# Designing a minibinder for bacterioferritin

The target is bacterioferritin, an iron-storage protein, from Pseudomonadota: MKGDKKIIDILNALLAGELTAVDQYLIHGEMYADMGLNQLAEKSLHESDHERQHARAIIQRILFLEGKPDLSQREGLKIGKTVPDMLKSDLAVEYKVDGELKKAIAACEKAQDYVTREMLVVQLDDTEMDHAYFLEKQLKLIEMVGLENYQQSQMGSTPV

The starting design is a 70-residue minibinder: SAEKRARNRREVRRMLSEFIRLYAENPTPEAEALYERFLDLAEEFVDDQDSDELFSQLQETFEQFLRLIQ

Computed backbone of the complex, before any changes:
């Protein structure tokens, strides 16, 4: 089915953001594991896989609309140096993706592409309630209990 | 109030610091369960630091842990 070029272009922009999140969560996940922060490592690696599922859904929709998937616009990663910096960097990615999803949902509504809109609403819910909410809570915990106590609380006994 | 929230934060930080120290010396399954419960309550508490109910549950969980390891 031939899709609207504006929708395909928006989906490619979102795809770039989602795959950036995949790689950033993967790298931060392995960094947390190397630091012995097994709880954070497990969560970050899980989020990497979840963002990959989002990227796959976007690719499949682009192909159905007879578009071409394109990552040429992808930006560089922002890898943190400390646990708070890694959490803040991940949260910044989630806020950027949240804003882009909202714009894309509005564009899908105008184009009457309700199937794309519905897919993106599901991804928006995940971005806000699953990803951003978790990261916000971790940063609040660091403020409340201090960084040393927070990091100790994330060591856990079970490796990812 | 801001004063109540500040007092509550200081007490939660104190309890968690002591919980971590004592748990490291007493890593039983029962102690782990209380530790995980305390952490779950602390996550809820970050968004409602005036809650007498959540603060009471944090204190009760820590007191249960102290009794367990005596």
């Amino acid at each position: 089915m031939k899709g609207d070029k504006k929708i395909i272009d928006i989906l490619n922009a979102l795809l770039a953001g989602e795959l950036t999140a995949v790689d950033q969560y993967l790298i931060h996940g392995e960094m947390y594991a190397d630091m012995g922060l097994n709880q954070l490592a497990e969560k970050s690696l899980h989020e990497s896989d979840h963002e990959r599922q989002h990227a796959r859904a976007i690719i499949q929709r682009i192909l159905f609309l007879e578009g071409k998937p394109d990552l040429s616009q992808r930006e560089g990663l922002k890898i943190g140096k400390t646990v708070p910096d890694m959490l803040k960097s991940d949260l910044a990615v989630e806020y950027k993706v949240d804003g882009e999803l909202k714009k894309a949902i509005a564009a899908c509504e105008k184009a009457q592409d309700y199937v794309t809109r519905e897919m993106l609403v599901v991804q928006l819910d995940d971005t806000e309630m699953d990803h951003a909410y978790f990261l916000e809570k971790q940063l609040k915990l660091i403020e409340m209990v201090g960084l040393e106590n927070y990091q100790q609380s994330q060591m856990g006994s079970t490796p990812v | 109030s801001a004063e109540k929230r500040a007092r509550n934060r200081r007490e939660v930080r104190r309890m968690l610091s002591e919980f971590i120290r004592l748990y490291a010396e007493n890593p039983t399954p029962e102690a782990e369960a209380l530790y995980e419960r305390f952490l779950d309550l602390a996550e809820e508490f970050v968004d409602d630091q005036d809650s007498d109910e959540l603060f009471s549950q944090l204190q009760e969980t820590f007191e249960q842990f102290l009794r367990l390891i005596q």

The site is a mostly helical stretch of the target from Tyr133 to Ser153. Leu141, Met144 and Val145 form a hydrophobic patch, with Lys137 and Lys140 on one side and polar Asn149, Gln152 and Ser153 on the other. The binder meets it with helices 1 and 2. Below, residues numbered up to 70 are the binder's, and higher numbers are the target's.

All structures and binding outcomes here are a model's predictions, not laboratory measurements. Each mutant is compared with its parent, the best design so far.

## The lysines and the hydrophobic patch

Problem: Glu43, in helix 2, hydrogen-bonds through its backbone to target Lys137. What does Glu43Asp do?

Solution: The model finds binding about as likely, and the parent stays. Asp43 rests against Lys137 and forms a salt bridge with it, while Tyr23 and Glu32 reach target Ser157. Extra contacts need not mean a better design.

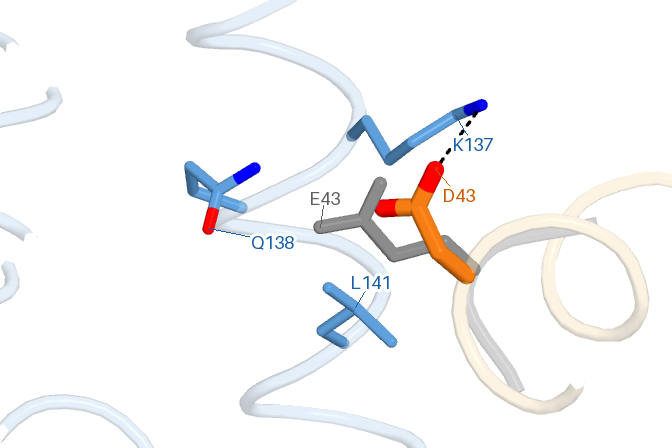
Glu43Asp beside target Lys137, Gln138 and Leu141, with the old side chain gray, the new one orange and the target's residues blue. Here and below, any dashes link polar atoms that lie close in one sampled model; the description keeps to bonds found in a majority of the models.

Problem: Arg9, in helix 1, lies against target Met144. How does Arg9Met fare?

Solution: This mutant is far less likely to bind, by the model, which cannot place it reliably. Methionine keeps a long nonpolar surface, so arginine's charged tip may matter, though the contact alone does not show why.

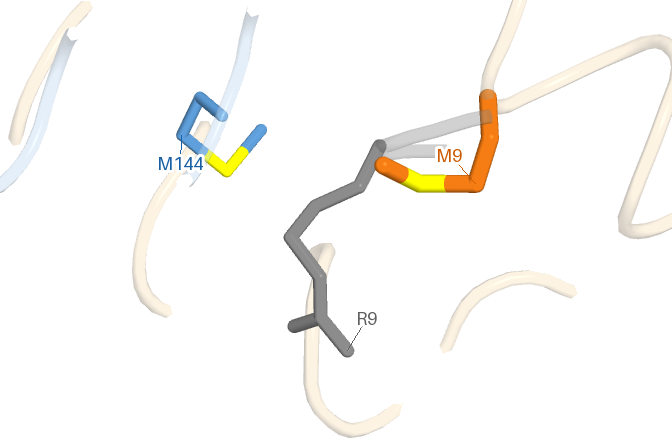
Arg9Met beside target Met144.

Problem: Arg13, in helix 1, hydrogen-bonds to the backbone of target Glu143 and Met144 and touches Val145. Asp47, in helix 2, forms salt bridges with Lys137 and Lys140. What follows from Arg13Tyr with Asp47Lys?

Solution: Predicted binding becomes far less likely, with no dependable pose. Tyrosine probably cannot reproduce arginine's hydrogen bonds, and Lys47 would face like charges, but the two effects cannot be separated.

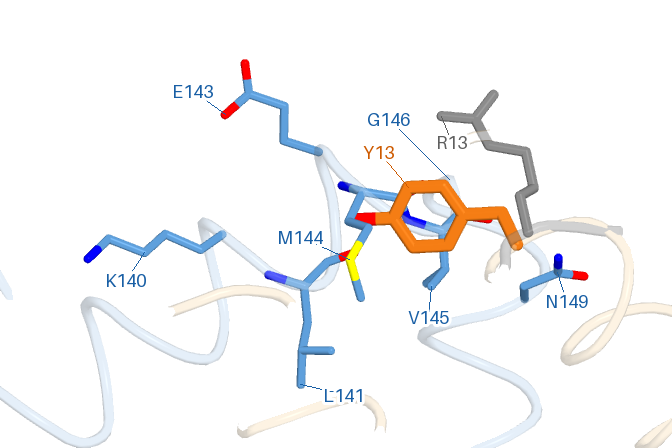
Arg13Tyr, overlaid on the parent's pose, near target Glu143, Met144 and Val145.

Problem: Leu16, in helix 1, touches target Val145 and Asn149. What about Leu16Phe?

Solution: By the model, this mutant is more likely to bind, and it becomes the parent. Phe16 keeps those neighbours and adds Ser153, while Val12 meets Met144. The broader ring seems to cover this surface more fully.

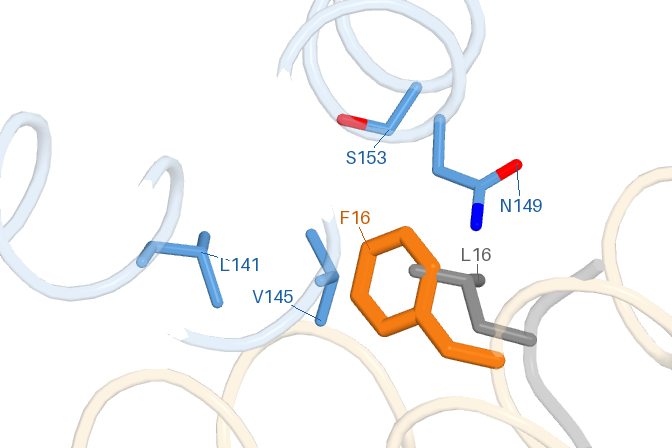
Leu16Phe among target Leu141, Val145, Asn149 and Ser153.

## Helix 2 and its neighbours on helix 1

Problem: In this parent, Glu43 hydrogen-bonds to target Gln138 as well as Lys137. How does Glu43Asp do here?

Solution: The predicted chance of binding hardly moves, so Glu43 stays. Packing and a salt bridge with Lys137 replace the hydrogen bonds, apparently an even trade.

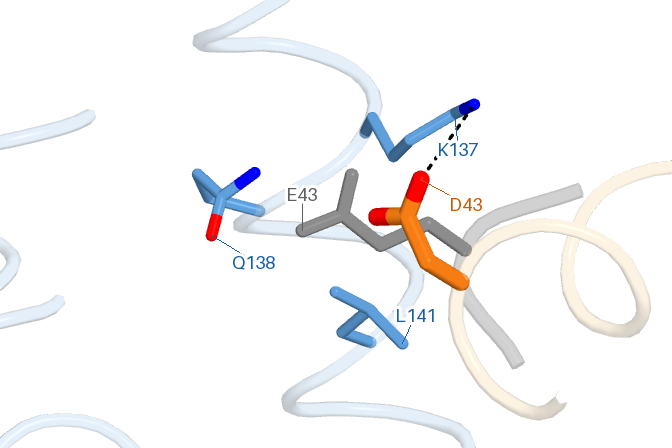
Glu43Asp near target Lys137, Gln138 and Leu141.

Problem: Phe38, in helix 2, has no consistent contact with the target. What comes of adding a hydroxyl through Phe38Tyr?

Solution: The model makes binding far less likely. Tyr38 has no consistent contact either, yet Arg13 loses its bonds to the target backbone and Phe16 leaves Asn149. The hydroxyl may disturb the binder's own packing and shift helix 1.

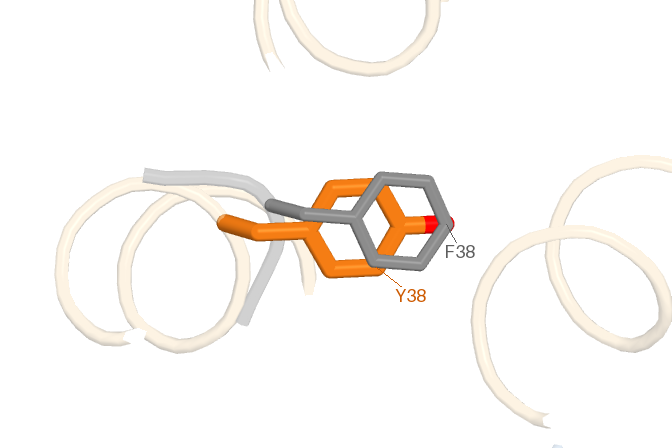
Phe38Tyr, with no target residue near enough to draw.

Problem: Phe16 covers target Val145, Asn149 and Ser153, while Ala42, in helix 2, grazes Leu141 and Met144. What happens with Phe16Ser and Ala42Trp together?

Solution: The pair is far less likely to bind, and the model settles on no pose. Serine gives up the ring's surface and tryptophan may crowd the patch; either could be responsible.

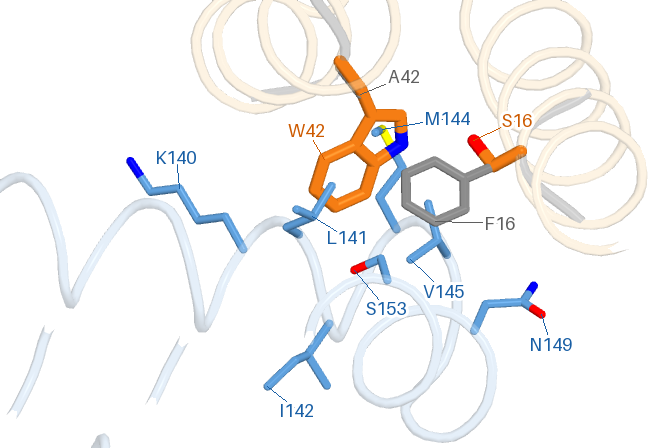
Phe16Ser and Ala42Trp, overlaid on the parent's pose, near target Leu141, Met144, Val145 and Asn149.

Problem: Glu43 bonds to target Lys137 and Gln138. What does reversing its charge with Glu43Lys do?

Solution: Binding is less likely, by the model. Lys43 only brushes Lys137 and Leu141, and the hydrogen bonds are gone, plausibly because the two lysines repel.

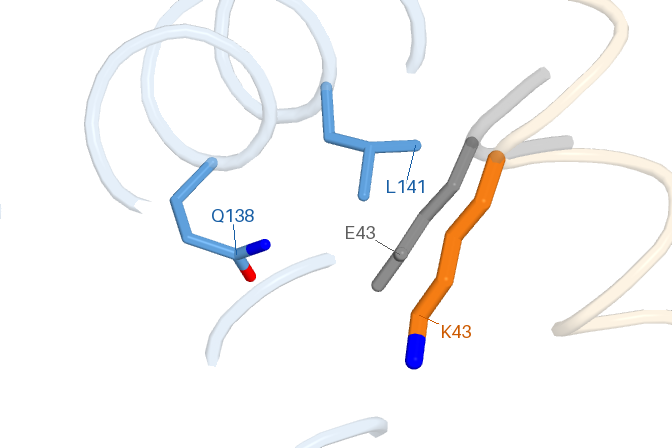
Glu43Lys beside target Gln138 and Leu141.

Problem: Arg13 bonds to the target backbone at Glu143 and Met144, and shares Val145 with Phe16. How does Arg13Gln with Phe16Trp compare?

Solution: The model rates it far less likely to bind and leaves its placement uncertain. Glutamine may be too short to reach the backbone, or tryptophan too bulky, but neither is tested alone.

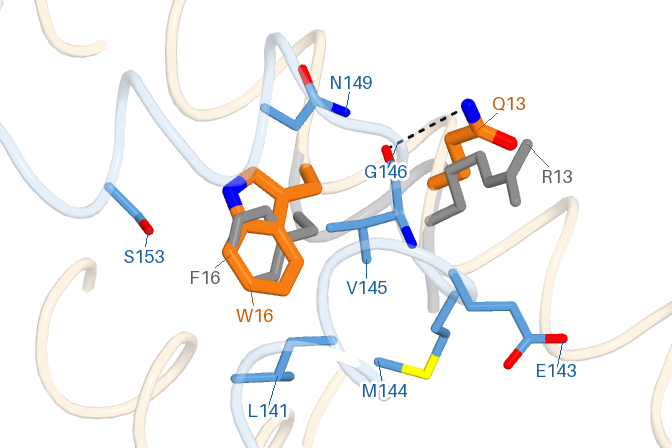
Arg13Gln and Phe16Trp near target Glu143, Met144, Val145 and Asn149.

## The polar edge and the adjoining patch

Problem: Ile20, in helix 1, sits against target Asn149 and Gln152. What is the effect of Ile20Asn?

Solution: Binding becomes more likely in the model, and this mutant is the new parent. Asn20 hydrogen-bonds to the side chain and backbone of Asn149, and touches Gln152, bonding to it through its own backbone. Ser17 also bonds to Asn149 and Tyr35 meets Ser153, though Glu43 releases Gln138. An amide probably suits these polar neighbours better than a hydrocarbon does.

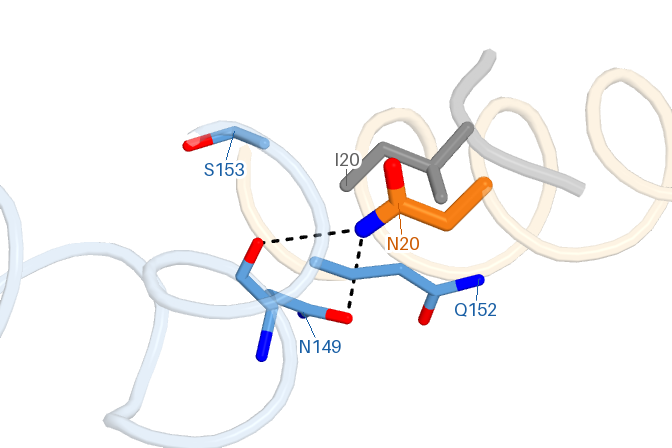
Ile20Asn beside target Asn149, Gln152 and Ser153.

Problem: In helix 2, Leu39 touches target Ser153, and Ala42 skims Leu141 and Met144. What do Leu39Ala and Ala42Glu do together?

Solution: They leave the design far less likely to bind, by the model, with no trustworthy pose. The cause could be lost packing at 39, a charge against the hydrophobic patch, or both.

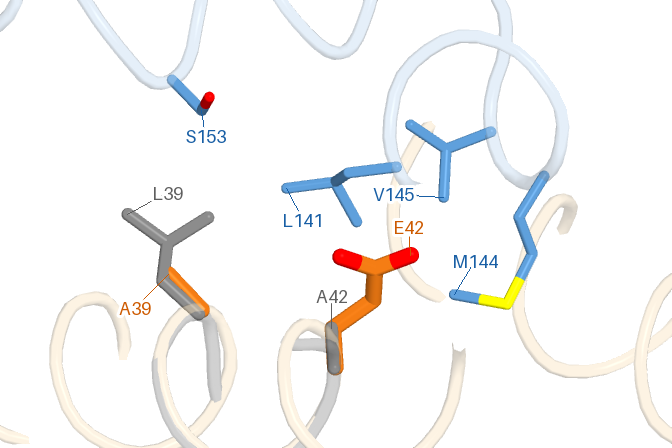
Leu39Ala and Ala42Glu, overlaid on the parent's pose, near target Leu141, Met144, Val145 and Ser153.

Problem: Val46, in helix 2, contacts target Lys140, Leu141 and Met144. How does Val46Phe turn out?

Solution: The predicted likelihood of binding falls sharply, and no clear arrangement emerges. Valine presumably fills this space already, so a ring would push the helices apart.

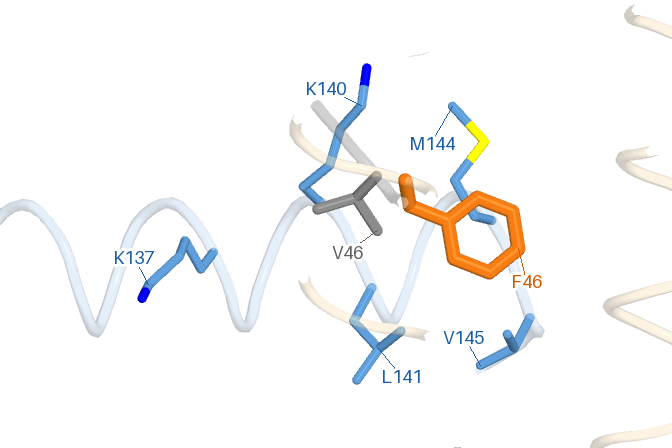
Val46Phe among target Lys137, Lys140, Leu141, Met144 and Val145.

Problem: Asn20 bonds to target Asn149 and Gln152. What does the longer amide of Asn20Gln bring?

Solution: The mutant is about as likely to bind, by the model, and Asn20 stays. Gln20 bonds to the backbone of Asn149 and Ser153, and Glu43 regains Gln138, but the Ser17 and Tyr35 contacts go. Either amide seems to serve.

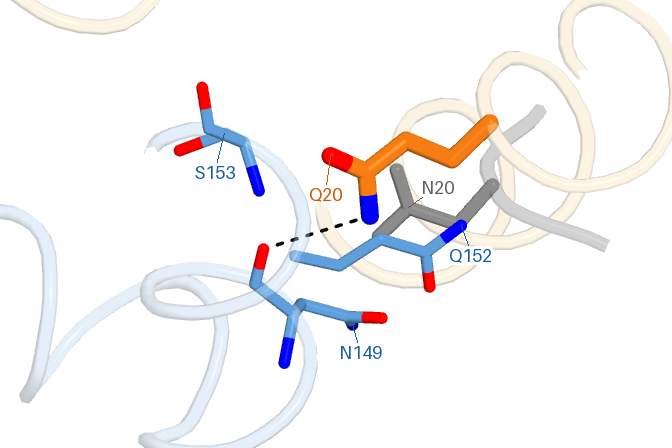
Asn20Gln beside target Asn149, Gln152 and Ser153.

## Along helix 2 and the loop before it

Problem: Ala42 lightly touches target Leu141 and Met144, and the backbone of Glu43 bonds to Lys137. What about Ala42Leu with Glu43Asp?

Solution: The model finds this mutant more likely to bind, and both mutations carry forward. Leu42 extends the light contact to Val145, Asp43 keeps the backbone bond and leans on Lys137, and Gln49 meets Met144. Glu43Asp alone makes little difference in earlier parents, which hints at leucine suiting the hydrophobic patch, but the gain may need both.

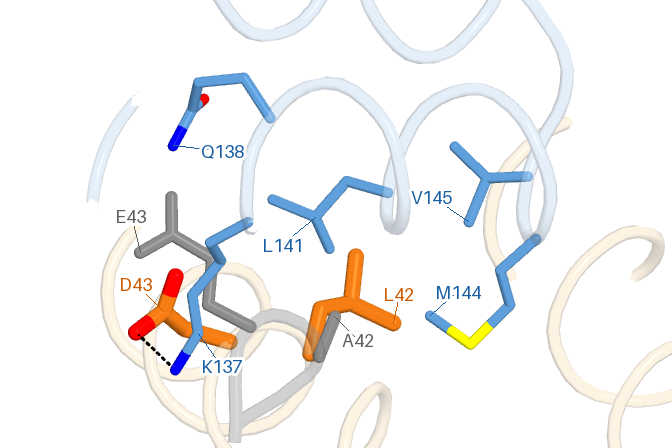
Ala42Leu and Glu43Asp near target Lys137, Leu141, Met144 and Val145.

Problem: Pro27 lies in a loop, without lasting target contact. What does Pro27Arg do?

Solution: Binding is far less likely, by the model, and the pose becomes unreliable. Contacts do not explain this; proline may help set the turn between the helices.

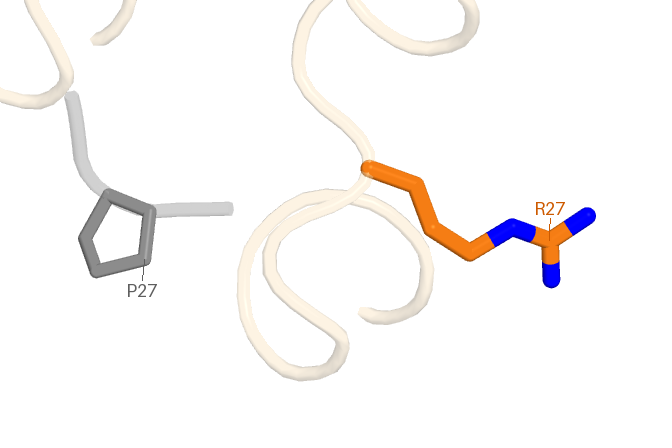
Pro27Arg, overlaid on the parent's pose, with no target residue near enough to draw.

Problem: Ala33, in helix 2, has no regular partner on the target. How does Ala33Glu fare?

Solution: The modelled chance of binding is essentially unchanged, and the parent stays. Glu33 finds no partner either, and its charge probably faces solvent.

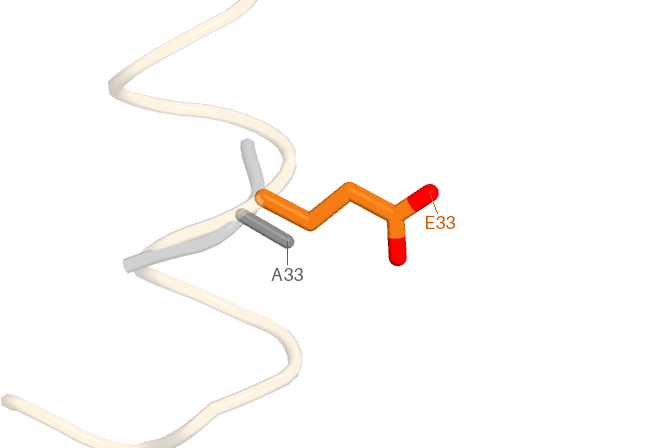
Ala33Glu, with no target residue close enough to show.

Problem: Asp43 rests on target Lys137 and bonds to it through its backbone. What follows from Asp43Leu?

Solution: The mutant is predicted to be less likely to bind. The backbone bond survives but the packing on Lys137 goes, and target Leu141 exchanges Val46 for Leu42. Together with Glu43Lys, this suggests that negative charge matters here.

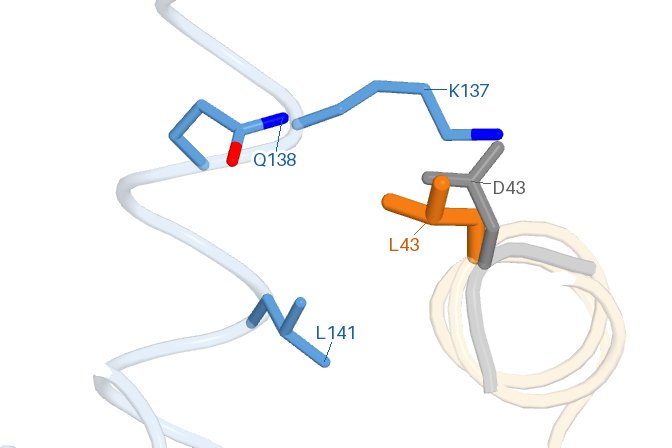
Asp43Leu beside target Lys137, Gln138 and Leu141.

## The whole interface

The best design carries Leu16Phe, Ile20Asn, Ala42Leu and Glu43Asp. By the model, it is far more likely to bind than the start, and its interface is predicted with confidence.

Its sequence is: SAEKRARNRREVRRMFSEFNRLYAENPTPEAEALYERFLDLLDEFVDDQDSDELFSQLQETFEQFLRLIQ

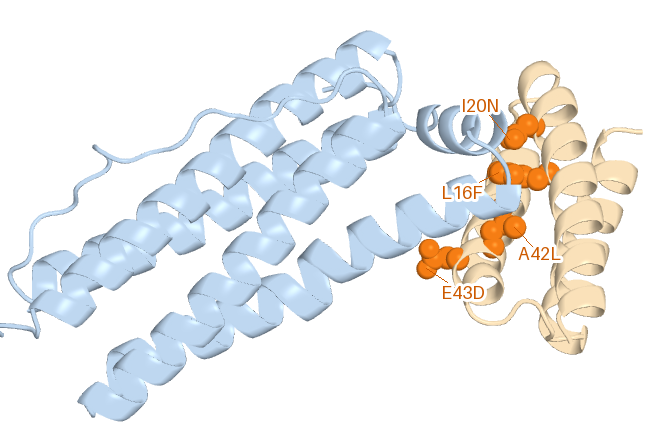
The final complex, with the target pale blue, the binder pale orange and the side chains that differ from the start as orange spheres.

Over the target's hydrophobic patch, the predictions favor nonpolar side chains of fitting size: Phe16 across Val145, Phe45 on Met144, compact Val46 against Leu141 and Met144, and probably Leu42 alongside. Around the patch they favor polar partners: an amide at 20 for Asn149 and Gln152, and an acid at 43 near Lys137. Arg9 is best kept on Met144. Arg13's bonds to the target backbone, Asp47's salt bridges and Leu39's contact with Ser153 also look worth keeping, though these residues change only in double mutants.

The predictions argue against methionine at 9, lysine or leucine at 43 and phenylalanine at 46. Less certainly, they disfavor serine or tryptophan at 16 and tryptophan or glutamate at 42. They also favor preserving Pro27 and Phe38, which have no steady contact with the target but may hold the binder in shape.